User: The target is a glyoxalase-like domain-containing protein from Actinomycetota: MSDHPFVRQVVLDCPDPRVLGDFYCALLGYTYRAGDVEPTPDEDWLVIRPAGDEDGSSGRGMALQKVDDYDPPVWSPEPGFDGGTRQRQMLHLDMTAPDLPSLTRQRDRALELGARLLYDRSDDEDEPLYVFADPADHPFCIFIG
The starting design is a 79-residue minibinder: GLKELVEKVAYRLKNATLAVVLVEYDDELRDLVERVQAGDETPRIIEIDGKRVAIRIPSVILVKGKDGKIYATFAVKKL

Predicted structure:
């Protein structure tokens, strides 16, 4: 038994946990933990995980936390960007696709599911990638890895 | 089964464009699950509030419940 804590999941603040959870479940092939599958009134905390990761031991889960008066993050590829009066993002998720056709397909899927494209660097010879905003405006990347 | 899937999707997509629903897996769903897992992008028609609505099913995942039953988790998008 390890004498260290383990990372169980990251937590994302959002205005609507069900909207954001459904987005990531559809994008990543995740499922809700038991008890979170059926919508309930006033839900404020939902957990999603890779299929088969019932207890969150993979460390790849995500929790969606409702925040009233949500103030979404902003992101920019420009060096020195500080967000001004807005909250500049401090964290984002990196996701991979195995090749360029898959990356293109996942870009299209992300957009269809409700993401916004923030940055297109798909023509980079070393590391093709896209940056998106999810439905709560958190940035995330999909790249070839 | 299929009836449960259609009912849950119709309920969730009244007021949303994307939903994830879970239903008990059985033989009625076998063909649909196989087609979705194979990347079938064909829109499908269901009835929501008496209207014919086109939907797409981006993904499906089968999971085993603690009760030993198999469930299907569908992501479904209204077009």
């Amino acid at each position: 038994m390890s004498d260290h804590p383990f990372v169980r999941q990251v937590v994302l603040d959002c205005p609507d946990p069900r909207v954001l959870g459904d987005f990531y479940c559809a994008l990543l092939g995740y499922t809700y933990r038991a008890g979170d599958v059926e919508p309930t009134p006033d839900e404020d905390w939902l957990v999603i995980r890779p299929a088969g990761d019932e207890d969150g031991s993979s460390g790849r889960g995500m929790a969606l936390q409702k925040v009233d008066d949500y103030d979404p993050p902003v992101w920019s590829p420009e060096p020195g960007f500080d967000g001004g009066t807005r909250q500049r993002q401090m964290l984002h998720l990196d996701m991979t696709a195995p090749d360029l056709p898959s990356l293109t397909r996942q870009r299209d899927r992300a957009l269809e599911l409700g993401a916004r494209l923030l940055y297109d660097r798909s023509d980079d010879e070393d590391e093709p990638l896209y940056v998106f905003a999810d439905p709560a405006d958190h940035p995330f990347c999909i790249f070839i890895g | 089964g299929l009836k449960e899937l259609v009912e849950k999707v119709a309920y969730r997509l009244k007021n949303a464009t994307l939903a994830v629903v879970l239903v008990e897996y059985d033989d009625e769903l076998r063909d649909l699950v196989e087609r979705v897992q194979a990347g079938d992008e064909t829109p499908r028609i269901i009835e929501i509030d008496g209207k014919r609505v086109a939907i797409r099913i981006p993904s499906v995942i089968l999971v085993k419940g603690k009760d030993g039953k198999i469930y299907a988790t569908f992501a479904v998008k209204k077009l």
How does it sit?

Reply: Three binder strands lie across the target's surface. The binder's L18, V20 and A75 meet helical target residues, including D22, A26 and L113, while its L22 and I61 reach the target's stretch from G29 to V37. The binder's first helix supplies K8 and R12, which form salt bridges with target E38 and D22, and its R56 pairs with target E112. None of these binders has been made or assayed, so all structures and outcomes are predictions.

User: What happens with L18→M and V20→K in the binder?

Reply: L18 rests on target L113, and V20 on target D22 and Y32. The mutant ranks lower than the start, with no reliable placement on the target. Lysine brings charge into a packed spot and methionine is more flexible than leucine, so either could be responsible.

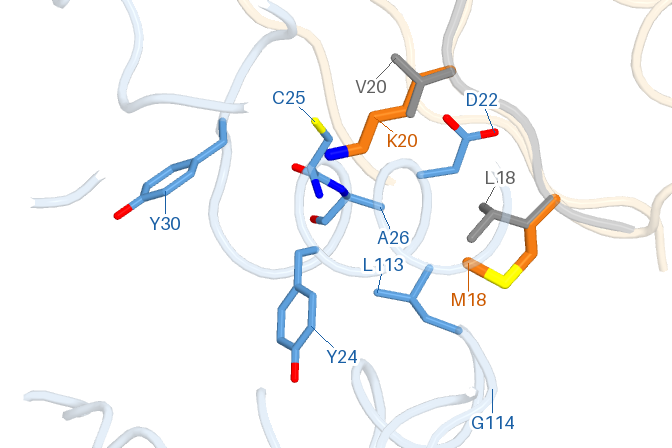
L18→M and V20→K overlaid on the parent's pose near target D22, A26 and L113, with old side chains gray, new ones orange and target residues blue. Dashes in these pictures mark polar contacts in a single prediction; the text follows the consensus of the predictions, so the two can differ.

User: And R12→F?

Reply: R12 pairs with target D22 and touches target P39, close to the target's like-charged R18. Phenylalanine is predicted to weaken binding, and the pose becomes uncertain. The salt bridge probably outweighs any repulsion, and an aromatic ring cannot replace it.

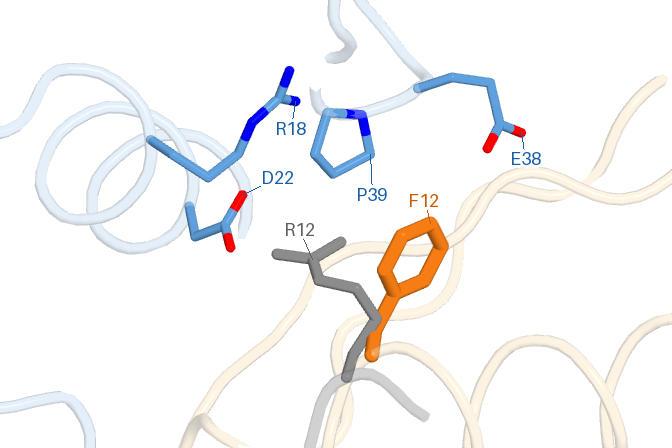
R12→F beside target R18, D22, E38 and P39.

User: What about V20→E?

Reply: This replaces the valine lying against target D22 and Y32. It ranks lower, and no dependable complex emerges. Glutamate would put one acid beside another, but since the lysine-bearing mutant also fell, the position may simply prefer a compact, uncharged side chain.

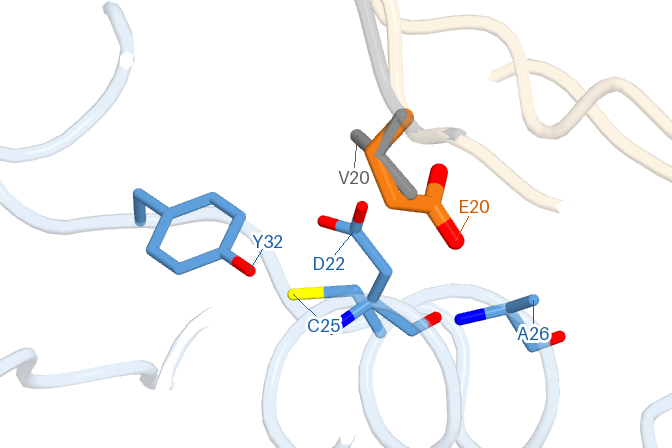
V20→E superimposed on the parent's pose, near target D22, C25, A26 and Y32.

User: What does T73→Q do?

Reply: T73, on the binder's fourth strand, only grazes target T31. The mutation is predicted to strengthen binding greatly. Glutamine packs on T31 and hydrogen-bonds to the backbone of target Y30. Binder V20 also gains contact with target C25 and A26, while binder I61 leaves T31. The longer side chain probably reaches a backbone partner that threonine cannot. This mutant becomes the parent sequence, the basis for further mutations.

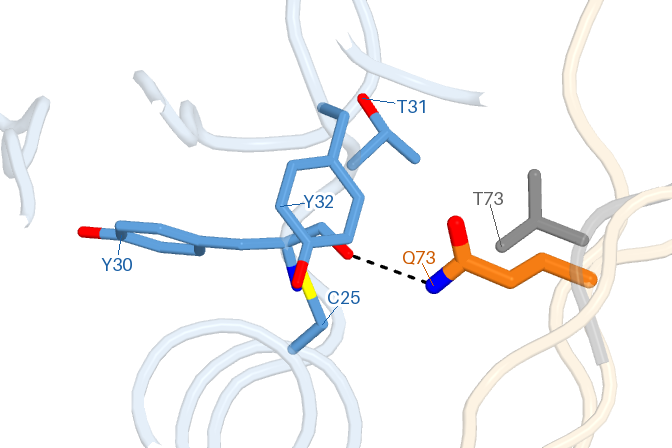
T73→Q with target C25, Y30, T31 and Y32.

User: How do K8→H, R12→V and R56→I fare together?

Reply: The original residues form salt bridges with target E38, D22 and E112, respectively. This mutant ranks far lower and has no trustworthy pose. Removing three positive charges that face acids is the likely cause, though their shares cannot be separated.

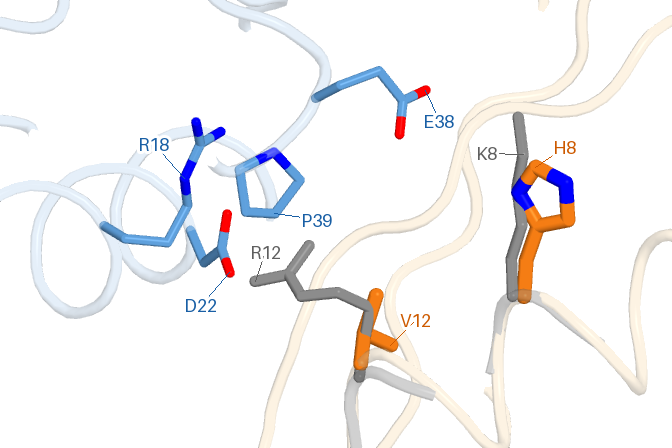
K8→H and R12→V overlaid on the parent's pose, near target R18, D22, E38 and P39.

User: Suppose we combine L22→Y, P58→A and K77→Y.

Reply: In the parent sequence, L22 touches target V37, P58 touches target L113, and K77 hydrogen-bonds to the backbone of target E112. The combination is predicted to strengthen binding.

Binder Y22 keeps the V37 contact and adds both packing on target Y32 and a hydrogen bond to its backbone. Y77 lies against target E112 and L113 and hydrogen-bonds to E112, while A58 makes a backbone hydrogen bond to target R109. Tyrosine's broad ring and polar tip plausibly suit these mixed surfaces, but no single mutation can take the credit. All three are carried forward.

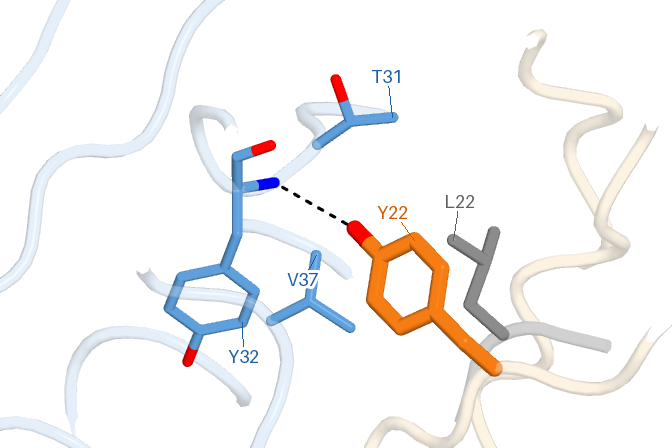
L22→Y next to target T31, Y32 and V37.

User: What follows from L18→R with Y77→R?

Reply: L18 now nestles against target F23, A26 and L113, and Y77 covers target E112 and L113. With two arginines the design ranks much lower, and its placement is unresolved. Despite the acids nearby, the nonpolar patch around L113 probably tolerates charged groups poorly.

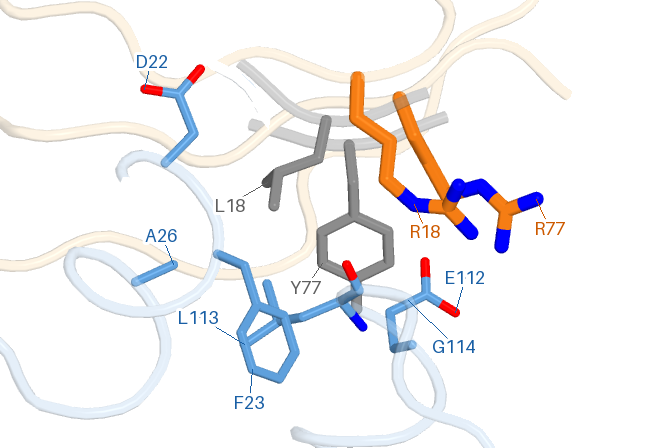
L18→R and Y77→R near target F23, A26, E112 and L113.

User: And L18→H with A75→P?

Reply: Both original residues contact target A26, with L18 also reaching target F23 and L113. Binding is predicted to weaken sharply, with no convincing pose. Histidine is more polar than leucine, and proline lacks the backbone NH used in strand pairing, so the packing, the fold or both may suffer.

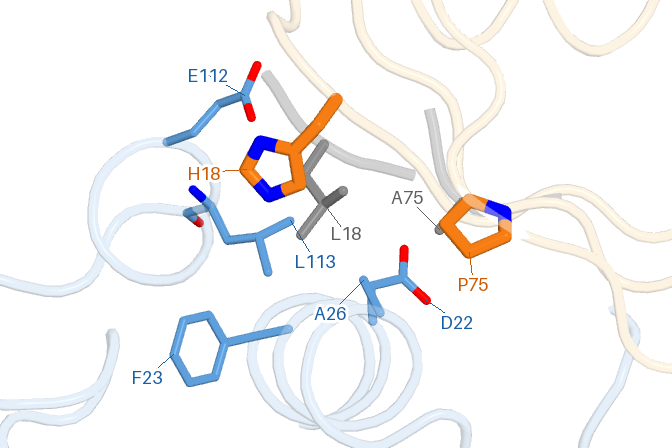
L18→H and A75→P near target D22, F23, A26 and L113.

User: What about R12→H, L18→H and S59→T?

Reply: R12 pairs with target D22, L18 fills the nonpolar patch, and S59 just brushes target A26. The mutant ranks far below the parent sequence and cannot be placed with confidence. Histidine is shorter than arginine and mostly neutral, so the salt bridge and the leucine's packing may both be compromised. The threonine's effect is unknown.

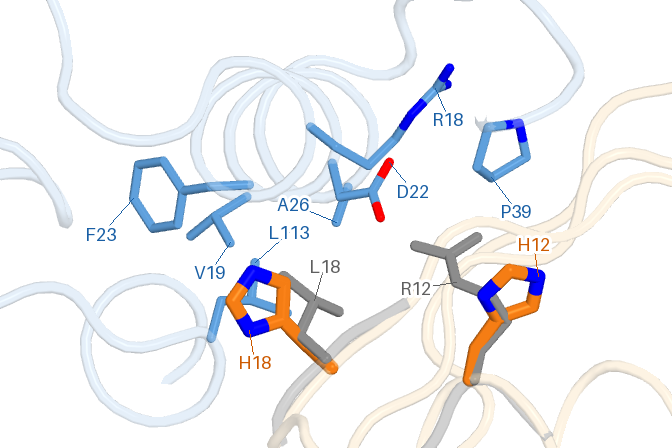
R12→H and L18→H superimposed on the parent's pose, near target D22, F23, P39 and L113.

User: How does K66→Q with Y77→L compare?

Reply: K66, in a binder loop, touches target A34, while Y77 packs on target E112 and L113 and hydrogen-bonds to E112. This pair ranks higher and becomes the new parent sequence.

Q66 and L77 preserve the packing, but the hydrogen bond goes, as does the one from binder A58 to target R109. Binder L18 gains contact with target D22. These contacts do not clearly explain the gain, though they suggest that position 77 can do without a hydrogen bond.

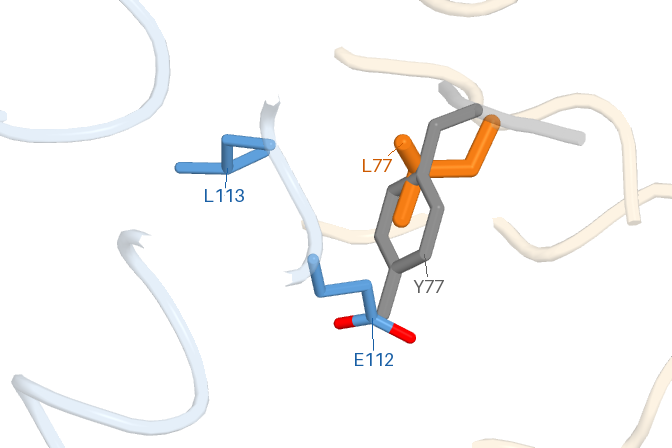
Y77→L against target E112 and L113.

User: What happens with R12→N and A75→V?

Reply: R12 bridges to target D22 and touches target R18 and P39, while A75 sits on target A26. The predicted result is much weaker binding. N12 makes no lasting contact. V75 still meets A26, but binder V20 loses its backbone hydrogen bond to D22, and binder L77 leaves target L113. The missing salt bridge probably hurts, and the bulkier valine may also shift the strands.

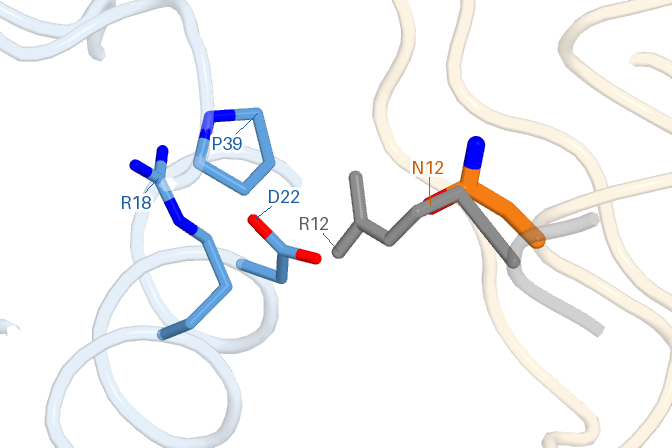
R12→N with target R18, D22 and P39.

User: And L18→A, A58→L and Q73→E?

Reply: L18 contacts target D22, A26 and L113, A58 skims target R109, and Q73 hydrogen-bonds to the backbone of target Y30. Together the mutations rank far lower.

A18 hardly reaches L113, and E73 keeps its packing on target T31 but loses the hydrogen bond, perhaps because glutamate lacks glutamine's amide donor. Binder L77 also leaves L113. Target R109 gains packing from L58 and a salt bridge from binder E41, which apparently cannot offset the losses.

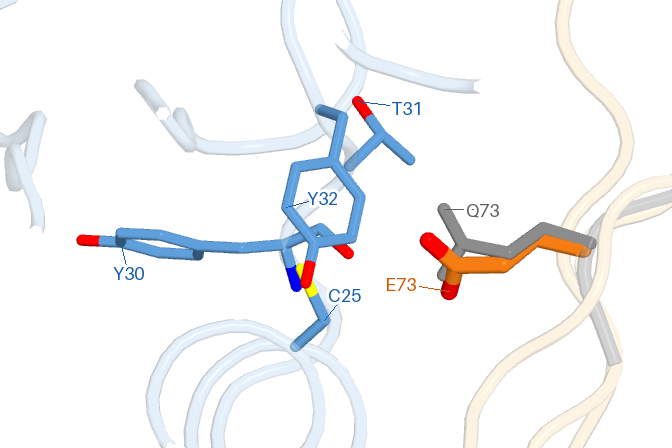
Q73→E beside target C25, Y30, T31 and Y32.

User: What about K8→A, V20→K and L77→I?

Reply: K8 pairs with target E38, V20 has packing and a backbone hydrogen bond with target D22, and L77 rests on target E112 and L113. Predicted binding weakens greatly, and the pose is uncertain. The result fits a dislike of charge at binder position 20, but removing the lysine's salt bridge or reshaping the leucine could also contribute.

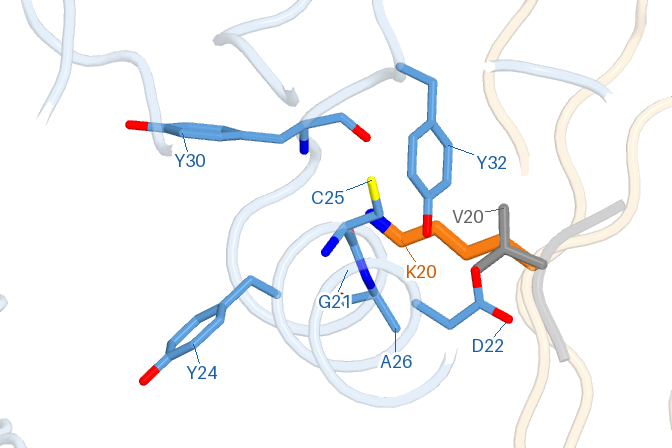
V20→K overlaid on the parent's pose, near target D22, C25, A26 and Y32.

User: How do R12→G and L18→D fare?

Reply: Both original residues contact target D22, and L18 also covers target A26 and L113. The mutant ranks much lower, without a credible docking position. Glycine cannot form the salt bridge and may loosen the helix, while aspartate would bring negative charge to a nonpolar patch flanked by acids.

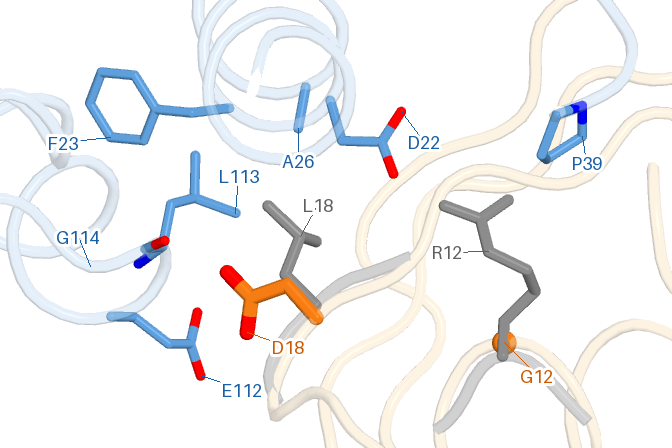
R12→G and L18→D superimposed on the parent's pose, near target D22, A26, P39 and L113.

User: What does D31→E do?

Reply: D31, in the binder's second helix, has no persistent target contact. The ranking is essentially unchanged. Glutamate makes no steady contact either, as might be expected for a conservative swap away from the interface. The parent sequence keeps D31.

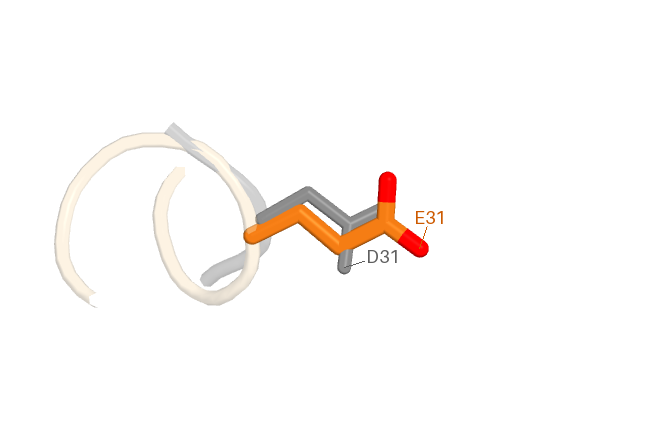
D31→E, with no target residue near enough to show.

User: And K8→E, A58→E and L77→Y?

Reply: K8 pairs with target E38, A58 lightly touches target R109, and L77 packs on target E112 and L113. This set is predicted to weaken binding substantially.

E8 loses steady contact, although E58 gains a salt bridge to R109 and packing on L113, and Y77 restores the hydrogen bond to E112. Reversing the charge opposite E38 is a plausible cause. However, E58 also adds an acid to this acidic surface, and tyrosine at 77 undoes part of an earlier gain-making pair.

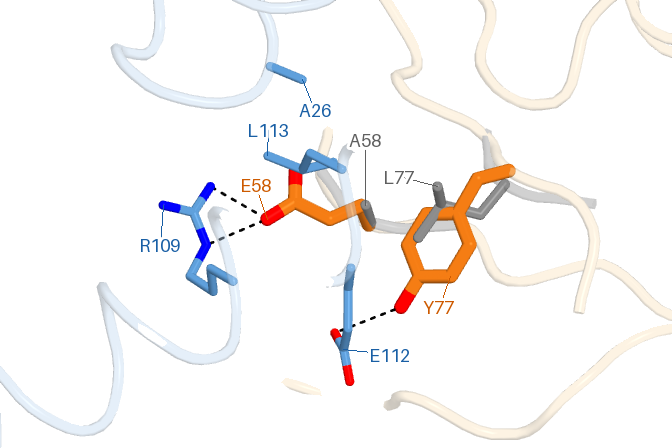
A58→E and L77→Y near target A26, R109, E112 and L113.

User: What about Q66→E?

Reply: Q66 touches target A34. The mutant ranks about level with the parent sequence, which stays as it is. Glutamate keeps the same contact, suggesting that this loop position tolerates a negative charge.

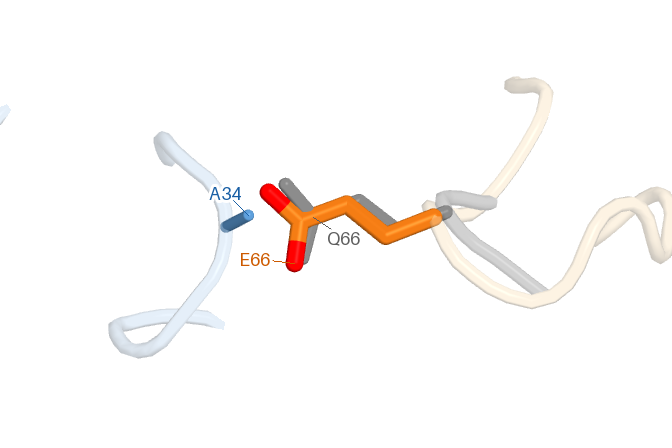
Q66→E beside target A34.

User: And K8→L with A19→L?

Reply: K8 forms the salt bridge to target E38, and A19 only grazes target D22. The pair ranks lower. L8 has no steady partner, L19 still makes little contact, and binder R12 loses its salt bridge to D22. Losing both of the helix's charge pairs is the likely reason.

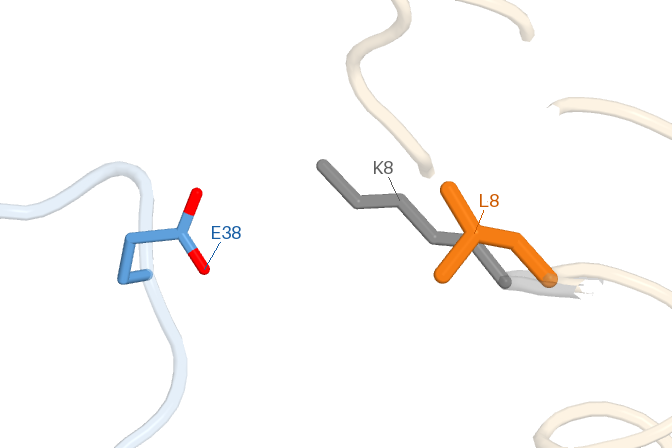
K8→L near target E38.

User: Which design comes out best overall?

Reply: The best carries L22→Y, P58→A, K66→Q, T73→Q and K77→L. It ranks far higher than the start, and its interface is predicted with confidence.

Its sequence is: GLKELVEKVAYRLKNATLAVVYVEYDDELRDLVERVQAGDETPRIIEIDGKRVAIRIASVILVKGQDGKIYAQFAVLKL

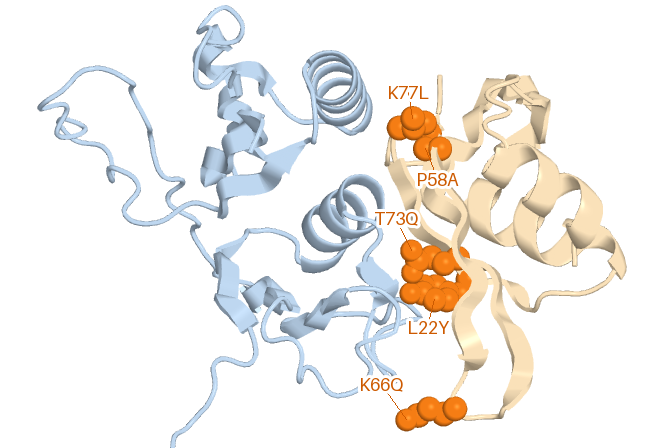
The final complex, with the target pale blue, the binder pale orange and side chains that differ from the start shown as orange spheres.

User: So what does this target want from a binder?

Reply: The predictions favor positive side chains facing the target's acids: binder R12 opposite D22, K8 opposite E38 and R56 opposite E112. The evidence is clearest for R12, the only one of these changed alone.

Between those charges, they favor nonpolar packing, with binder L18, V20, A75 and L77 covering the target's surface around D22, A26 and L113. Along the target's strand, they favor side chains that both pack and hydrogen-bond to backbone. Binder Q73, reaching target Y30, gives the clearest single gain, and binder Y22, reaching target Y32, belongs to a favorable combination.

The predictions argue against removing the salt bridges, putting charge at binder position 20, or making position 18 small or polar. Proline at 75 and glutamate at 73 are also suspect, although these, like the changes at 18, appear only alongside other mutations. Binder positions 31 and 66 accept glutamate with little predicted effect.